The starting design is a 71-residue minibinder that sits against a largely helical surface of its target, an FHA domain-containing protein.

Starting design: SRLLRRIVEIFDPDSEDDFRLGLKLVTGHAKRIFYRETGIPDPSAGPPEFEKILARETDEFLRLWREKAAQ

Target: MPPGTISVQSTVGGVSGRPEQGNVIEFGRNLRQVDVGVGPDDLRISRVHGTLTYHRAGWELSNTGTVPIRLPEARLLFPREEPFPLYTGYTPMFIRGSHQREHLLEVYVTGDDGDVRAPRHEHVTDVAPPWPLRPEEKLVLVALGQSYLFHERWPQPWTWKETATLLATVQPEAGWTDRVVAELVGRVRAKLSDEKYARACGRLPVPGLTRDQLTEPIGNMLNHNLIQELIQSSTLVPRDLDLLD

The binder's second helix supplies most of the interface. Its Leu21, Lys24 and Leu25 lie around the target's Trp158 and Glu162, while its Lys31, Arg32, Tyr35 and Arg36 face the target's Phe150, Glu152, Pro238 and Asp245. The first helix rests on target Thr169, and a loop reaches target His151. All structures and outcomes here come from structure prediction, not measurement, and real binding may differ.

## Round 1: Lys24Val

Binder Lys24 lies against the target's Trp158 and forms a salt bridge with its Glu162. Changing it to valine is expected to hurt, so lysine stays. Valine still touches Trp158, but the pose shifts, and new contacts elsewhere apparently fail to make up for the lost charge pair.

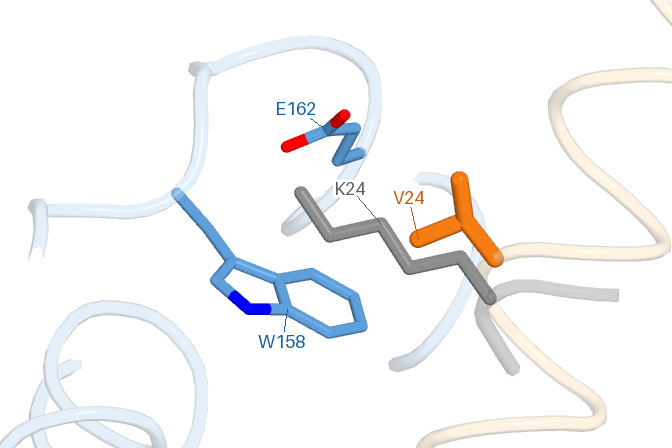
Lys24Val beside Trp158 and Glu162, with the old side chain gray, the new one orange and target residues blue. Here and below, any dashes link polar atoms that lie close in one sampled model; some don't hold up in repeat predictions, and the text doesn't count them.

## Round 2: Ser44Arg

Ser44, in a binder loop, has no lasting contact with the target. With arginine here the design is more likely to bind, by the model, and the edit is carried forward. The pose shifts, and Arg44 hydrogen-bonds to the backbone of target His151. That bond may outweigh repulsion from the target's nearby Arg153.

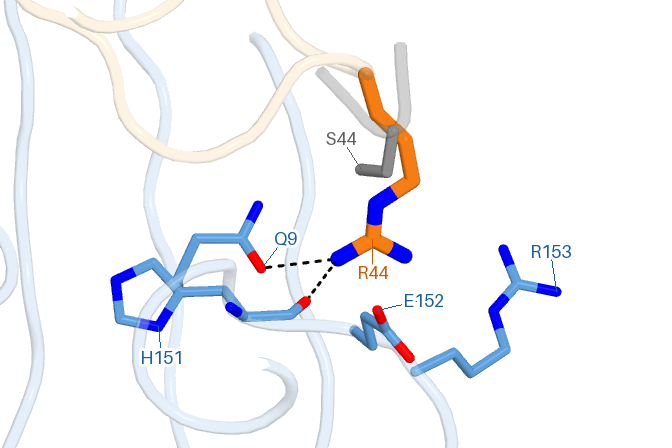
Ser44Arg with target His151, Glu152 and Arg153, the old binder laid onto the new pose.

## Round 3: Tyr35Ala

In the best design so far, Tyr35 rests against the target's Pro238, Arg239 and Leu241 and hydrogen-bonds to the Arg239 backbone. Trimming it to alanine is expected to hurt greatly, and the edit is dropped. Alanine holds no stable contact, probably because a methyl group cannot span the space the ring filled.

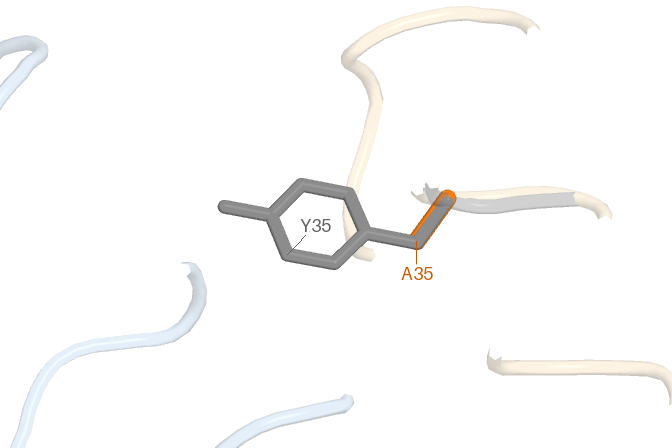
Tyr35Ala, with no target residue close enough to be drawn.

## Round 4: Ile7Leu and Tyr35Lys

Ile7, on the binder's first helix, only grazes target Thr169, while Tyr35 covers the target's Pro238 patch. By the model, the paired edits make binding far less likely, and neither is kept. Leu7 settles on Thr169 and Lys35 reaches target Pro238 and Leu241, but the Arg239 contacts vanish, the pose shifts and the binder's loop loses contacts. Losing the ring is the likelier cause, though the edits are not separated.

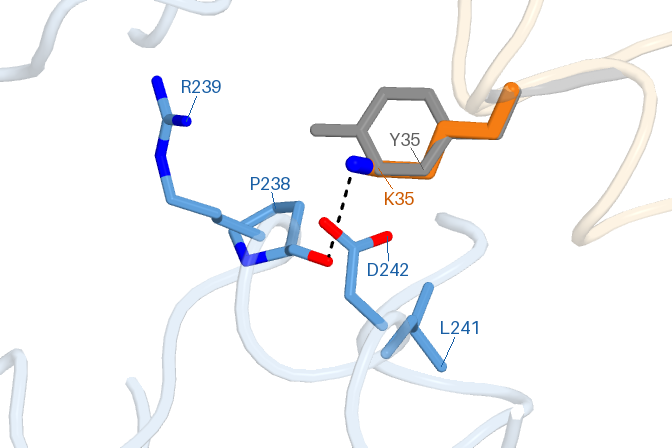
Tyr35Lys with target Pro238, Arg239, Leu241 and Asp242.

## Round 5: Lys31Tyr

Binder Lys31 leans on the target's Phe150 and pairs with its Glu152. Tyrosine here is expected to hurt badly, so lysine remains. The variant cannot be placed on the target with confidence, leaving its contacts unknown. Plausibly, a bulky neutral ring fits poorly where a flexible, positive chain lay.

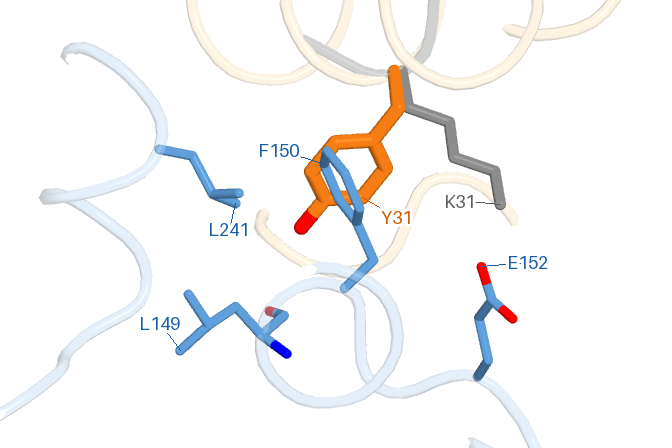
Lys31Tyr laid onto the earlier design's pose, with target Leu149, Phe150, Glu152 and Leu241.

## Round 6: Ile7Val and Arg32Ser

Binder Ile7 brushes target Thr169, whereas Arg32 stretches along the target's Phe150 and Leu244 to a salt bridge with its Asp245. The model makes this variant much less likely to bind, and both edits are discarded. No reliable pose emerges. Removing the well-connected arginine seems the larger disturbance, but neither edit is tested alone.

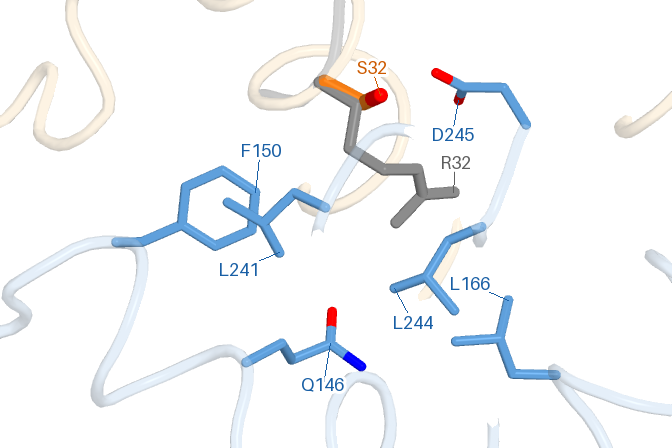
Arg32Ser laid onto the earlier design's pose, with target residues including Phe150, Leu244 and Asp245.

## Round 7: Gly28Ser

Gly28, in the binder's second helix, makes only faint contact with the target's Gln146 and Phe150. Serine is expected to help greatly and joins the best design so far. It hydrogen-bonds to Gln146 and nestles against target Trp158. A small side chain probably fills a gap left by glycine and may steady the helix, so the hydrogen bond need not explain the gain.

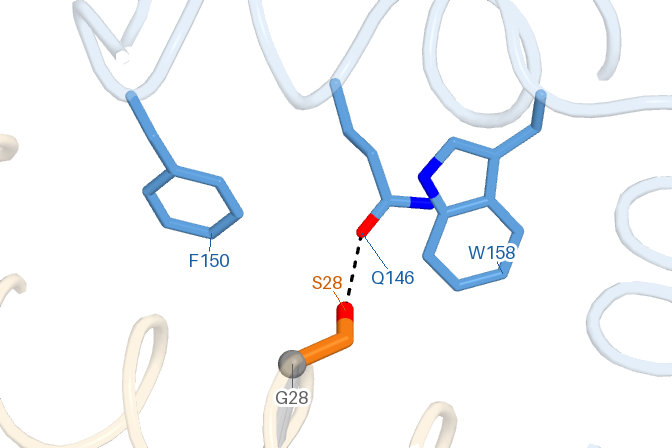
Gly28Ser with target Gln146, Phe150 and Trp158.

## Round 8: Leu3Gln

Leu3, near the start of the binder's first helix, skims target Thr169. Glutamine leaves predicted binding about the same and is not adopted. It lightly brushes the target's Leu244 and Asp245 instead, suggesting a peripheral position where neither side chain contributes much.

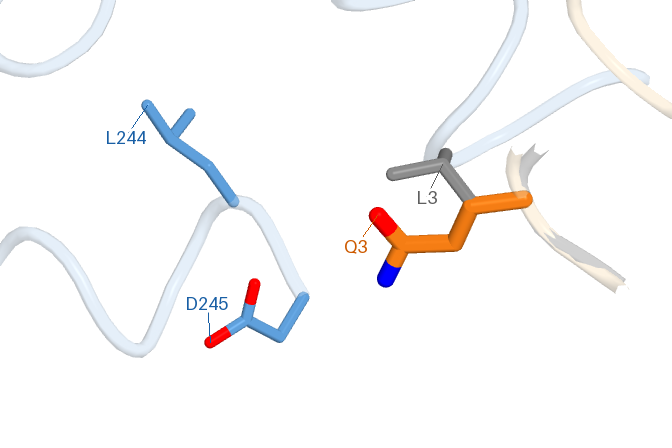
Leu3Gln with target Leu244 and Asp245.

## Round 9: Lys31Met

Methionine replaces the binder lysine that touches the target's Phe150 and pairs with its Glu152. The design becomes less likely to bind, by the model, so Lys31 stays. Met31 keeps the Phe150 contact, and binder Leu3 gains one with target Thr169, but the salt bridge is gone. Since methionine resembles lysine in shape, the missing charge is the likely cost.

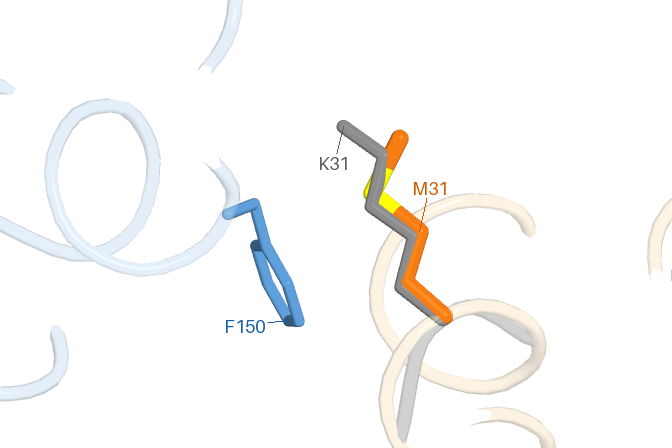
Lys31Met with target Phe150.

## Round 10: Arg36Lys

Arg36, on the binder's second helix, forms a salt bridge with target Asp245. Lysine is expected to make little difference, and arginine is retained. Lys36 forms the same bridge, so this swap alone says little about whether the charge matters.

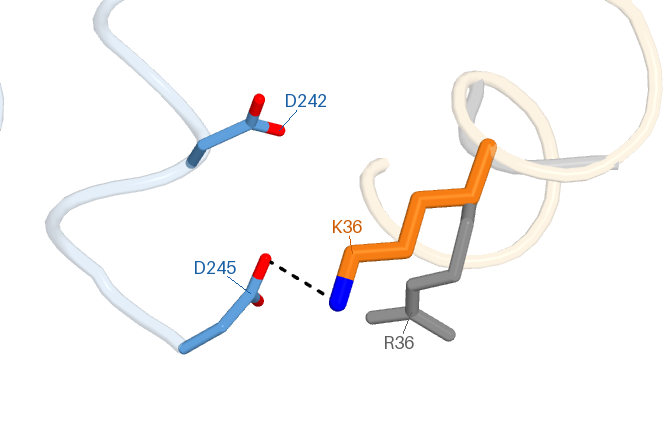
Arg36Lys with target Asp242 and Asp245.

## Round 11: Tyr35Thr

Threonine takes the place of the binder ring that lies on the target's Pro238, Arg239 and Leu241. Binding is far less likely, by the model, and tyrosine stays. Thr35 touches target Phe150 instead. Although it has a hydroxyl, it appears too short to cover the original patch.

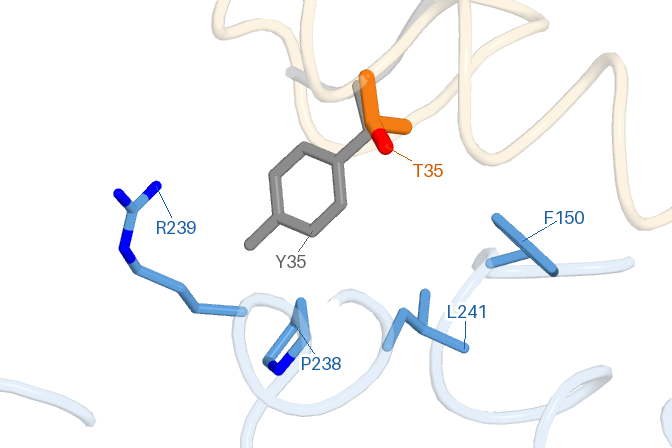
Tyr35Thr with target Phe150, Pro238, Arg239 and Leu241.

## Round 12: Phe11Leu and Pro43Val

Both edits fall in binder loops, where Phe11 rests on target Thr165 and Pro43 just reaches target Phe150. Together they are expected to help, and both are carried forward. Leu11 only grazes Thr165, Val43 has no persistent contact, and the pose shifts, with binder Asp18 gaining a salt bridge to target Lys161. These contacts do not clearly explain the gain, and neither edit can be credited alone.

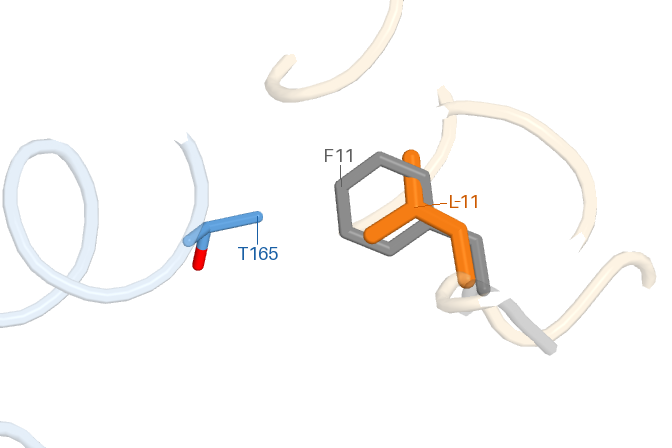
Phe11Leu with target Thr165.

## Round 13: Ile10Thr

Ile10, on the binder's first helix, now sits against target Thr165. With threonine the design is about as likely to bind, by the model, and the edit is set aside. Binder Thr10 and Ile7 both meet target Thr169, while binder Asp18 loses its salt bridge and Pro41 its contact with target His151. The gains and losses may roughly cancel.

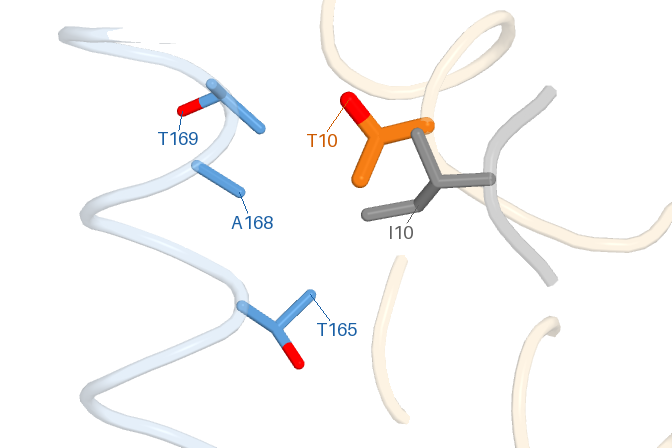
Ile10Thr with target Thr165, Ala168 and Thr169.

## Round 14: Arg36Tyr

This edit puts a neutral ring where binder Arg36 pairs with target Asp245. Predicted binding hardly changes, and Arg36 remains. Tyr36 finds no steady partner, and the binder's Asp18 bridge also disappears, suggesting that neither salt bridge carries much weight.

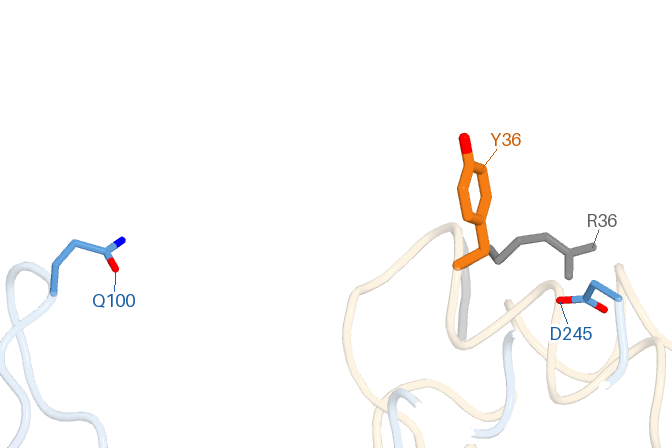
Arg36Tyr with target Gln100 and Asp245.

## Round 15: Ser28Ala and Tyr35Phe

Each edit removes a binder hydroxyl: Ser28 hydrogen-bonds to target Gln146, and Tyr35 to the backbone and side chain of target Arg239. The pair is expected to be roughly neutral and is not taken up. Those hydrogen bonds go, yet Ala28 still meets target Trp158, and Phe35 still covers target Pro238, Arg239 and Leu241. Shape therefore seems to matter more than hydrogen bonding at these positions.

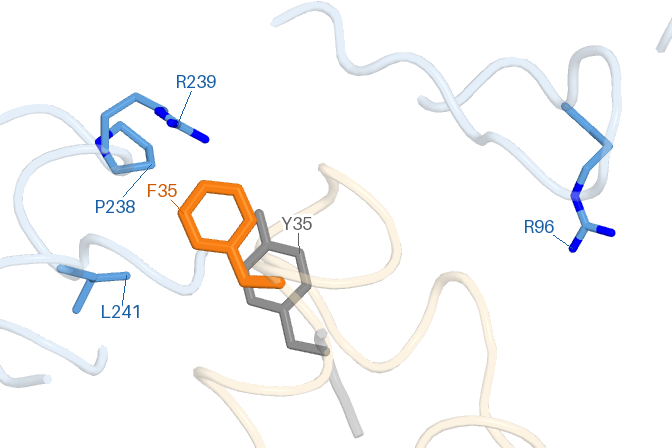
Tyr35Phe with target Arg96, Pro238, Arg239 and Leu241.

## The resulting design and what the target favors

The best design overall comes from round 12 and carries Phe11Leu, Gly28Ser, Pro43Val and Ser44Arg. By the model, it is far more likely to bind than the starting design, and its interface is confidently predicted.

Final design: SRLLRRIVEILDPDSEDDFRLGLKLVTSHAKRIFYRETGIPDVRAGPPEFEKILARETDEFLRLWREKAAQ

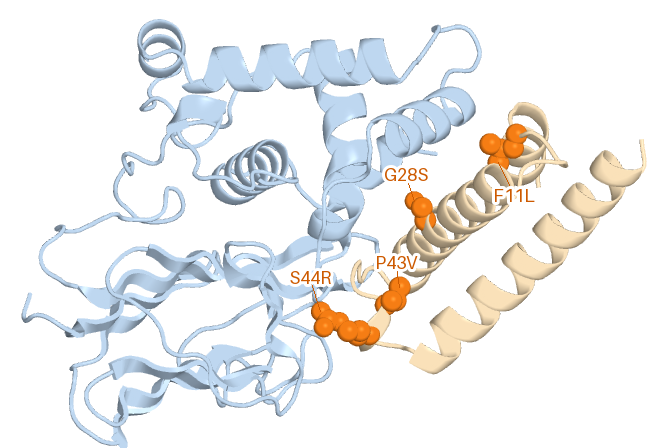
The final complex, with the target pale blue, the binder pale orange and side chains that differ from the start as orange spheres.

The predictions favor an interface carried by the binder's second helix. Position 35 suits an aromatic ring against the target's Pro238, Arg239 and Leu241, and position 28 a small side chain, serine or apparently alanine, beside the target's Trp158. Lysines at 24 and 31 suit sites where a target aromatic ring neighbors a glutamate, combining nonpolar contact with a salt bridge. Arg32 probably plays a similar part, though it was changed only alongside another residue.

In the binder's loops, the predictions favor arginine at 44 and the combination of Leu11 and Val43, while helix positions 3, 10 and 36 tolerate the substitutions tried. They weigh against leaving glycine at 28, removing the positive charge at 24 or 31, probably shortening Arg32, and replacing the ring at 35 with a short or flexible side chain.